The surface that this nanobody covers on its target, a DUF3144 domain-containing protein from Pseudomonadota, is mostly helical. Acidic, basic and nonpolar side chains line the helices, and neighboring loop residues complete the site.

Target sequence: MSEEEIDQQFREMADKFIDLANGQAERVNRENVSLALLYAAARFNAFVVASHAKDITAYDADRERAAEYFRGQYQSMLDENMRDYREAFETLPYAHLIPDKSS

Starting nanobody: QVQLVETGGGLVQPGGSLRLSCTASGFKDSLYISNWVRQAPGKGLEWLSSINNEDGTTTYADSVKGRFTISRDNAKNTLYLQMNSLQPDDTAVYFCARRRLVDTNLNKFYWGQGTQVTVSS

Predicted starting complex, target first:
Amino acid sequence: MSEEEIDQQFREMADKFIDLANGQAERVNRENVSLALLYAAARFNAFVVASHAKDITAYDADRERAAEYFRGQYQSMLDENMRDYREAFETLPYAHLIPDKSS
Amino acid sequence: QVQLVETGGGLVQPGGSLRLSCTASGFKDSLYISNWVRQAPGKGLEWLSSINNEDGTTTYADSVKGRFTISRDNAKNTLYLQMNSLQPDDTAVYFCARRRLVDTNLNKFYWGQGTQVTVSS
Repeated sequence: MSEEEIDQQFREMADKFIDLANGQAERVNRENVSLALLYAAARFNAFVVASHAKDITAYDADRERAAEYFRGQYQSMLDENMRDYREAFETLPYAHLIPDKSS
Repeated sequence: QVQLVETGGGLVQPGGSLRLSCTASGFKDSLYISNWVRQAPGKGLEWLSSINNEDGTTTYADSVKGRFTISRDNAKNTLYLQMNSLQPDDTAVYFCARRRLVDTNLNKFYWGQGTQVTVSS
């Protein structure tokens, strides 16, 4: 599978989670939805770490490093997404010419 | 799954009016911006108007301000464009387009197939 295909699959998975969150925001305050999504990510990340450990000694030995890894990943993704919305303020509500429909 | 369908185009005399509709299906939330865009023969795309579906905020291109009015009916999942004082240079294919407020790609648009508007005496 090419790097482009892997990136596309990742974006499709992320969009499905976003769809669920957007659906919840129709009924629940968006700040609460945002916090619940963050909790769900932490729960699944912790499960992945636990699932790789053969026993509690291995889990404890890896836990601090794994936590540091996820904190770094989250910070990097958050920074990137905040830049995207910063740019969107400059172009909303559609102040630029429409891009090509073919893309 | 996701579909936008424009209707209401046709032939109208200069000075006349038309109301375009865009019915959406497959969208599950209100977090999007809806747009009307047109393409005149041999020309590129021209943005006309936007409405933020969540809060109702509207914007218009200078070329149509005062003549065109964007609106929506969320219960019917339908976007409207009321076009008044039409002139021959308004002749174009009119498209509705949607952009989600939260998406991994903020430049992604969902497009309808378009409806023809012809203004001719």

Residues are numbered sequentially along each chain, not by an antibody scheme. All structures and binding changes described here are computed predictions rather than laboratory observations. Each candidate makes one mutation in the working design, the best nanobody so far.

## Candidate 1

Binder Arg100, in the CDR3 loop, forms a salt bridge with target Asp19. What follows from mutating Arg100 to Glu?

Result: Predicted affinity decreases sharply, and the model cannot place the binder reliably. The charge reversal probably turns attraction to Asp19 into repulsion.

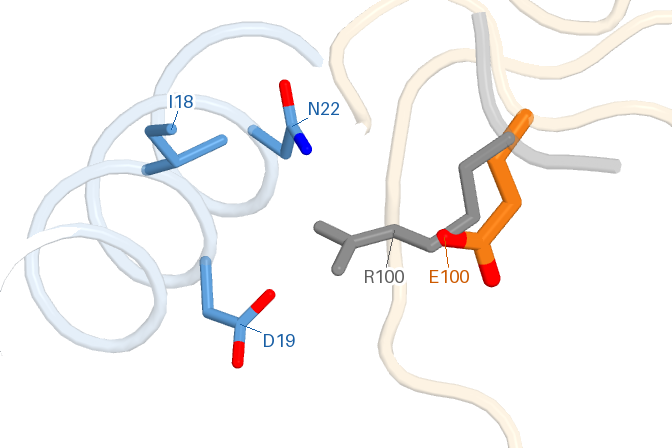
Arg100 to Glu, with the old side chain in gray, the new one in orange, and target Ile18, Asp19 and Asn22 in blue. Dashes in these pictures mark polar contacts in a single prediction; only those that persist from model to model count as bonds in the text.

## Candidate 2

Phe109 in CDR3 rests against target Tyr94. How does Phe109 to Arg fare?

Result: The calculation strongly disfavors it. No dependable binding arrangement emerges, perhaps because a charge suits this largely nonpolar patch poorly.

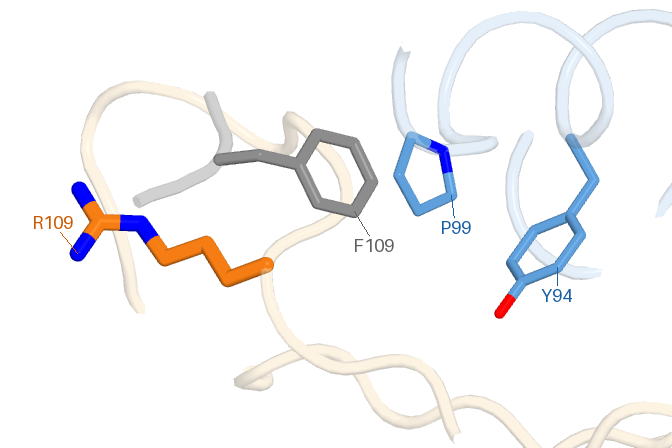
Phe109 to Arg, beside target Tyr94 and Pro99.

## Candidate 3

Thr104 in CDR3 makes backbone hydrogen bonds with target Arg11 and Asp15, adds a side-chain bond to Asp15, and lies against Ala14 and Asp15. What does Thr104 to Tyr do?

Result: This candidate is less likely to bind, by the model, and its placement is uncertain. The ring may be too bulky to sit so close to the helix.

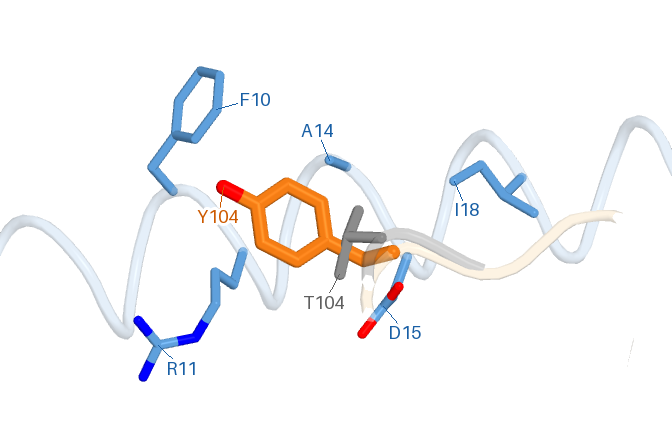
Thr104 to Tyr, with target Arg11, Ala14 and Asp15.

## Candidate 4

Aspartate is nearer in size to the threonine that bonds to target Asp15. What happens with Thr104 to Asp?

Result: The mutation is computed to be unfavorable, with no well-defined complex. A negative charge beside Asp15 is a plausible cause.

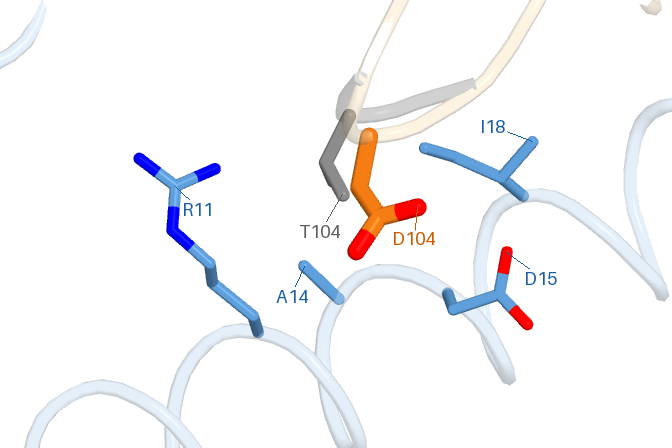
Thr104 to Asp, with target Arg11, Ala14 and Asp15.

## Candidate 5

Asp103 in CDR3 lies near target Asp15, which is also negative. What is the effect of Asp103 to Ser?

Result: Predicted affinity increases, and Ser103 joins the working design. It only grazes target Asp15, Ile18 and Tyr85, so relief of repulsion is the likely benefit. Elsewhere, binder Asp29 gains a hydrogen bond to target Asn22, and binder Ser30 settles against target Glu26.

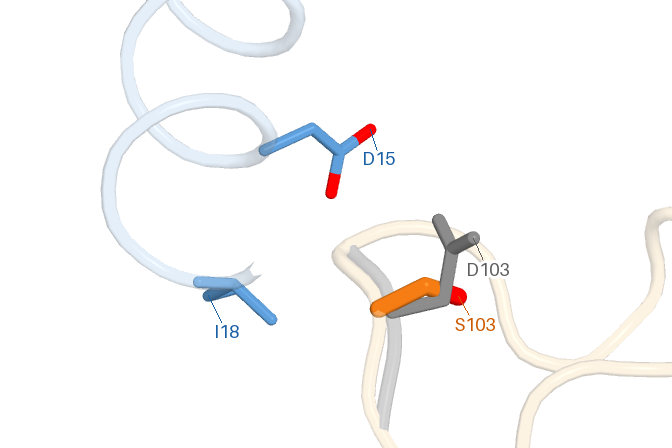
Asp103 to Ser, near target Asp15 and Ile18.

## Candidate 6

Asp29 in CDR1 now touches and hydrogen-bonds to target Asn22, close to the target's negative Asp19. How does Asp29 to Arg compare?

Result: By the model, binding is far less likely, and no trustworthy pose appears. Although the nearby acid could attract arginine, the site may depend on aspartate's particular fit against Asn22.

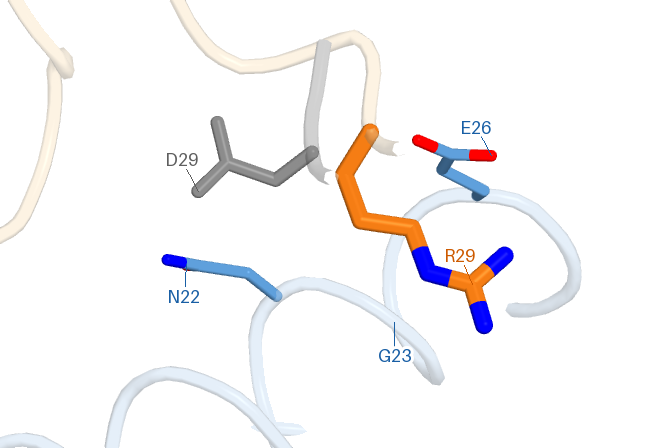
Asp29 to Arg, with target Asn22, Gly23 and Glu26.

## Candidate 7

In the working design, Phe109 contacts target Ala95. What comes of Phe109 to Leu?

Result: The calculation favors it, so Leu109 is carried forward. Leucine lightly brushes target Leu97, while binder Ser30 loses its packing against target Glu26. A smaller nonpolar side chain may fit more easily, though the contacts alone do not explain the gain.

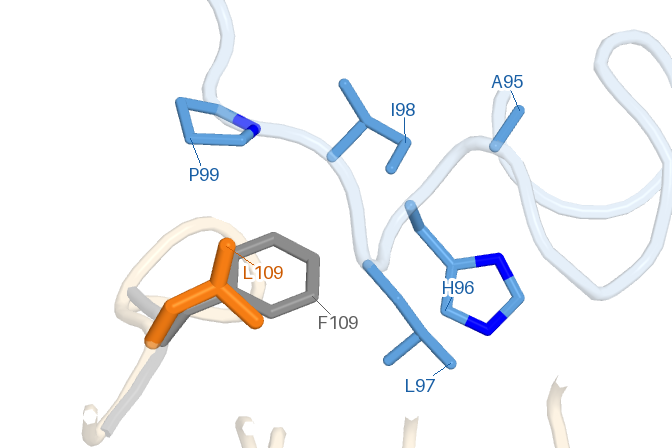
Phe109 to Leu, alongside target Ala95, Leu97 and Ile98.

## Candidate 8

Binder Thr104 retains its hydrogen bonds and now nestles against target Arg11, Ala14 and Asp15. How does the model respond to Thr104 to His?

Result: Predicted affinity decreases. Histidine keeps the bonds to Asp15 but loses the backbone bond to Arg11 and the contact with Ala14, suggesting that a ring fits less snugly.

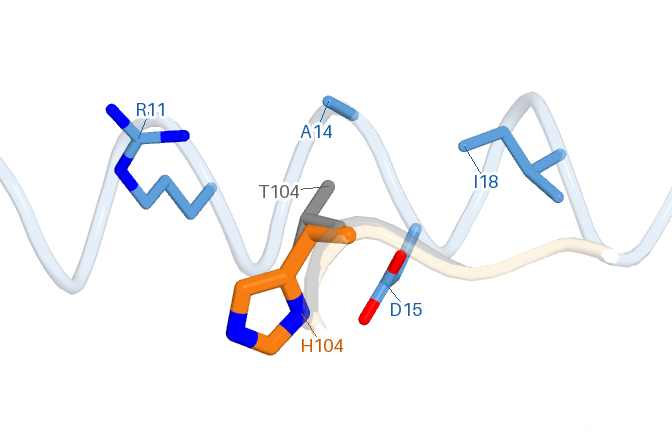
Thr104 to His, with target Arg11, Ala14 and Asp15.

## Candidate 9

Binder Asp29 now sits against target Asn22 and the like-charged Glu26. What does Asp29 to Asn change?

Result: It is computed to be unfavorable. Asparagine touches the same residues without the charge, but the binder shifts position. The local contacts offer no clear reason for the loss.

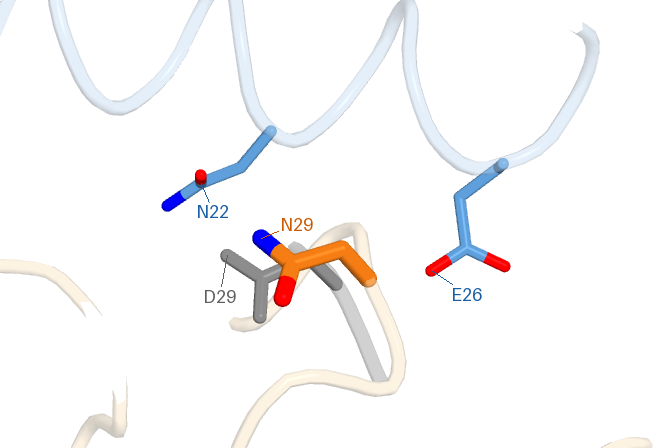
Asp29 to Asn, beside target Asn22 and Glu26.

## Candidate 10

Ser50 in CDR2 hardly reaches target Tyr94 and Leu97. Where does Ser50 to Tyr lead?

Result: Predicted affinity is essentially unchanged, and the working design keeps serine. Tyrosine meets target Pro93, a contact that apparently brings little net benefit.

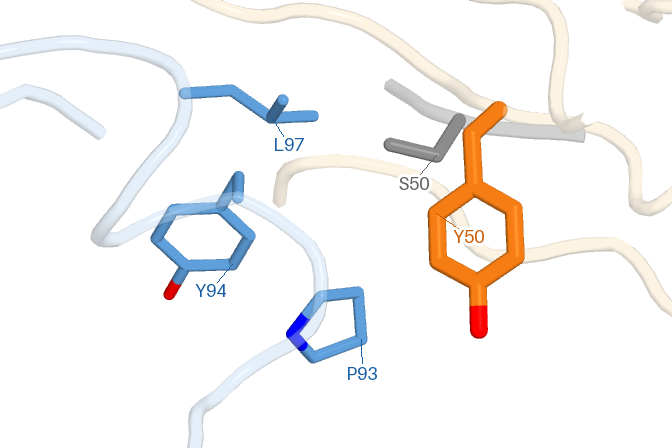
Ser50 to Tyr, with target Pro93, Tyr94 and Leu97.

## Candidate 11

Binder Leu109 makes glancing contact with target Leu97. How does Leu109 to Tyr turn out?

Result: The model makes this candidate less likely to bind. Tyrosine leans on target Ala95, as phenylalanine does, which suggests that leucine suits the position better than an aromatic ring.

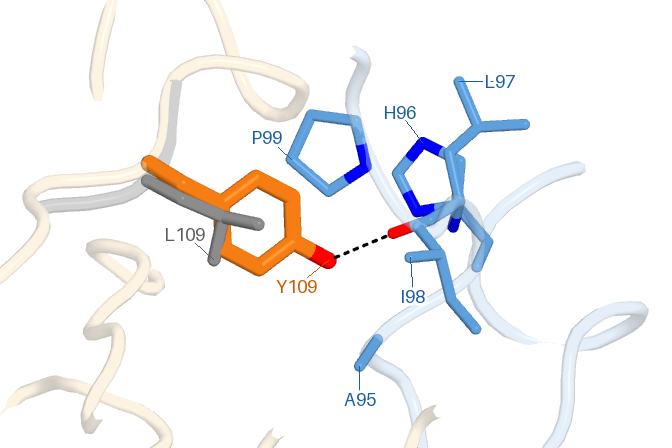
Leu109 to Tyr, alongside target Ala95, Leu97 and Ile98.

## Candidate 12

Ile33 in CDR1 just skims target Leu97. What is the outcome of Ile33 to Pro?

Result: It is heavily disfavored by the calculation. The binder moves, pressing Pro33 against target Leu97 and Arg100 against target Asp19. Binder Asp29 draws away from target Asn22 and Glu26, and binder Ser30 loses its backbone bond to Glu26. Proline's constrained backbone may distort CDR1.

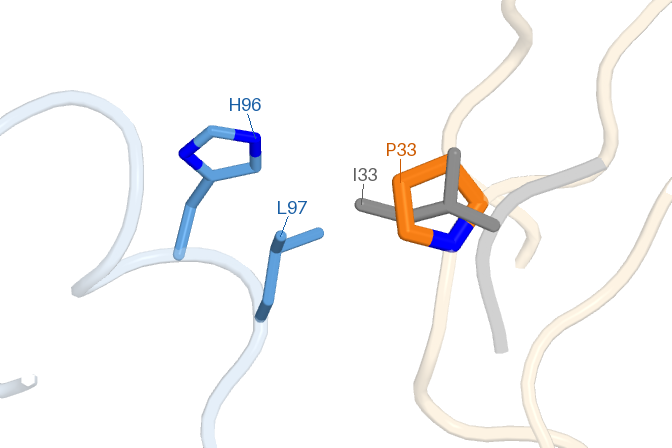
Ile33 to Pro near target His96 and Leu97, with the old binder laid onto the new pose.

## Candidate 13

Binder Thr104 hydrogen-bonds with both the target's positive Arg11 and its negative Asp15. What about Thr104 to Lys?

Result: Predicted affinity decreases steeply, leaving the binder's position unresolved. Lysine could pair with Asp15 in principle, but it is probably too long and may be repelled by Arg11.

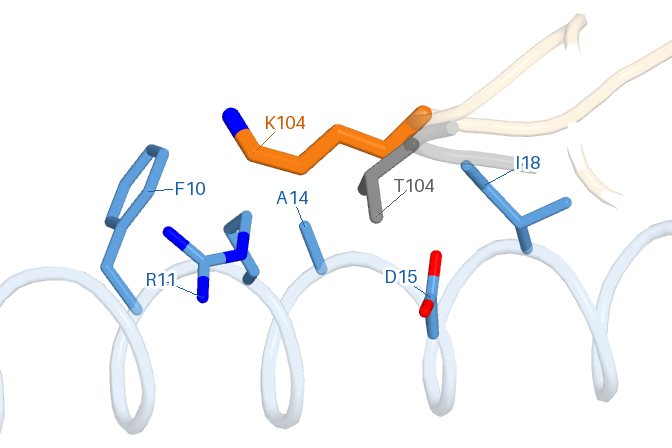
Thr104 to Lys, with target Arg11, Ala14 and Asp15.

## Candidate 14

Glu54 in CDR2 forms a salt bridge with target Arg30. What does shortening Glu54 to Asp do?

Result: The mutation is computed to be favorable and enters the working design. The salt bridge persists, so the contacts do not explain the difference. A shorter side chain may give up less freedom when it pairs.

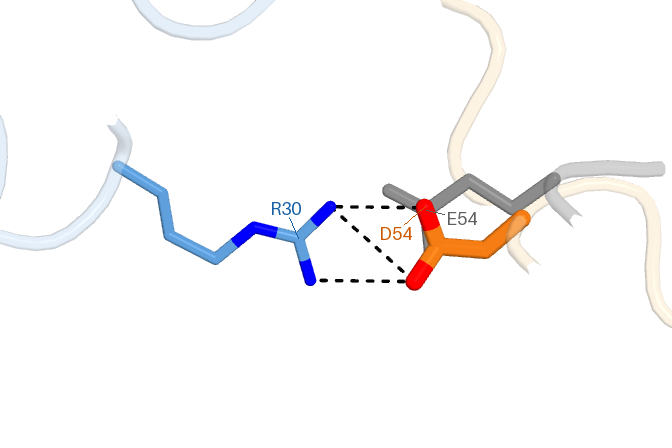
Glu54 to Asp, beside target Arg30.

## Candidate 15

Ser30 in CDR1 makes backbone and side-chain hydrogen bonds to target Glu26. How does Ser30 to Asn perform?

Result: The calculation disfavors it. Asparagine preserves these bonds and adds packing against Glu26, so the cause is unclear. Its extra bulk might strain the loop.

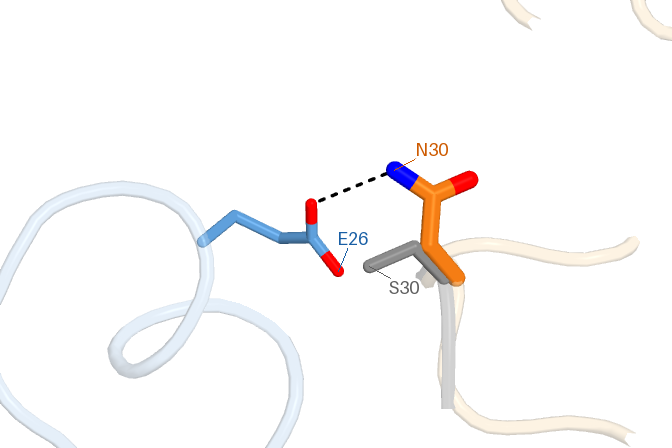
Ser30 to Asn, next to target Glu26.

## Candidate 16

Leu31 in CDR1 lies against target Asn22. What follows from Leu31 to Arg?

Result: Binding is less likely, by the model. Yet arginine keeps the packing, hydrogen-bonds to the backbone and side chain of Asn22, and forms a salt bridge with target Glu26. The cost of immobilizing arginine and stripping away its water may outweigh these additions.

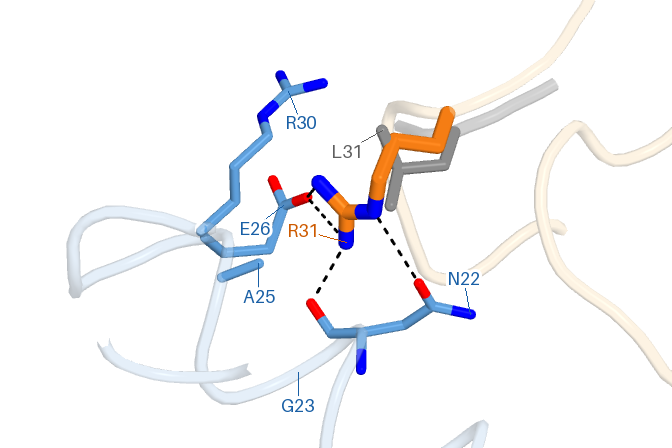
Leu31 to Arg, with target Asn22, Glu26 and Arg30.

## What the predictions favor

The best design overall is candidate 14, which combines Asp103 to Ser, Phe109 to Leu and Glu54 to Asp. By the model, it is far more likely to bind than the starting nanobody.

Final nanobody: QVQLVETGGGLVQPGGSLRLSCTASGFKDSLYISNWVRQAPGKGLEWLSSINNDDGTTTYADSVKGRFTISRDNAKNTLYLQMNSLQPDDTAVYFCARRRLVSTNLNKLYWGQGTQVTVSS

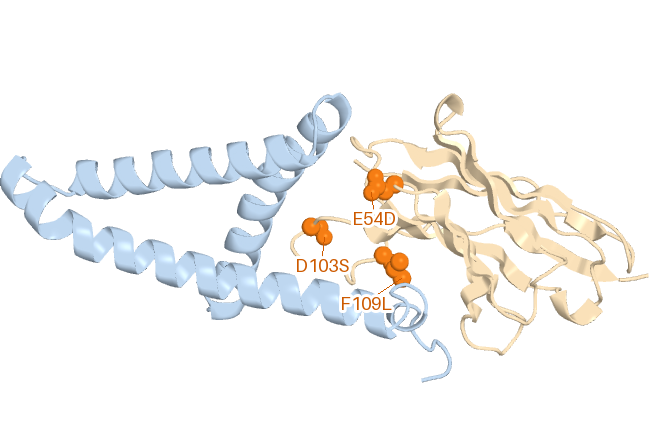
The whole final complex, with the target in pale blue, the binder in pale orange, and the side chains that differ from the start as orange spheres.

Along the target's helices, the predictions favor a positive Arg100 opposite target Asp19, a small neutral Ser103 near target Asp15, and a compact, hydrogen-bonding Thr104 against target Arg11, Ala14 and Asp15. In CDR2, they prefer the short acid Asp54 opposite target Arg30. In CDR1, they favor keeping Asp29, Ser30 and Leu31 over target Asn22 and Glu26.

At the nonpolar patch, the modelled preference is for Leu109, which rests on target Leu97 in the final complex. Framework Val37, Leu45, Trp47 and Trp111 cover target Tyr94, Ile98 and Pro99, while binder Leu101, Val102 and Leu106 engage target Ile18, Asn22, Asp84 and Tyr85, although no candidate tests these supporting positions.

The calculations argue against an acid at binder position 100 or 103, bulk or charge at 104, arginine or aromatic rings at 109, and proline at 33. They also caution against enlarging CDR1 side chains simply to add contacts, which need not raise predicted affinity.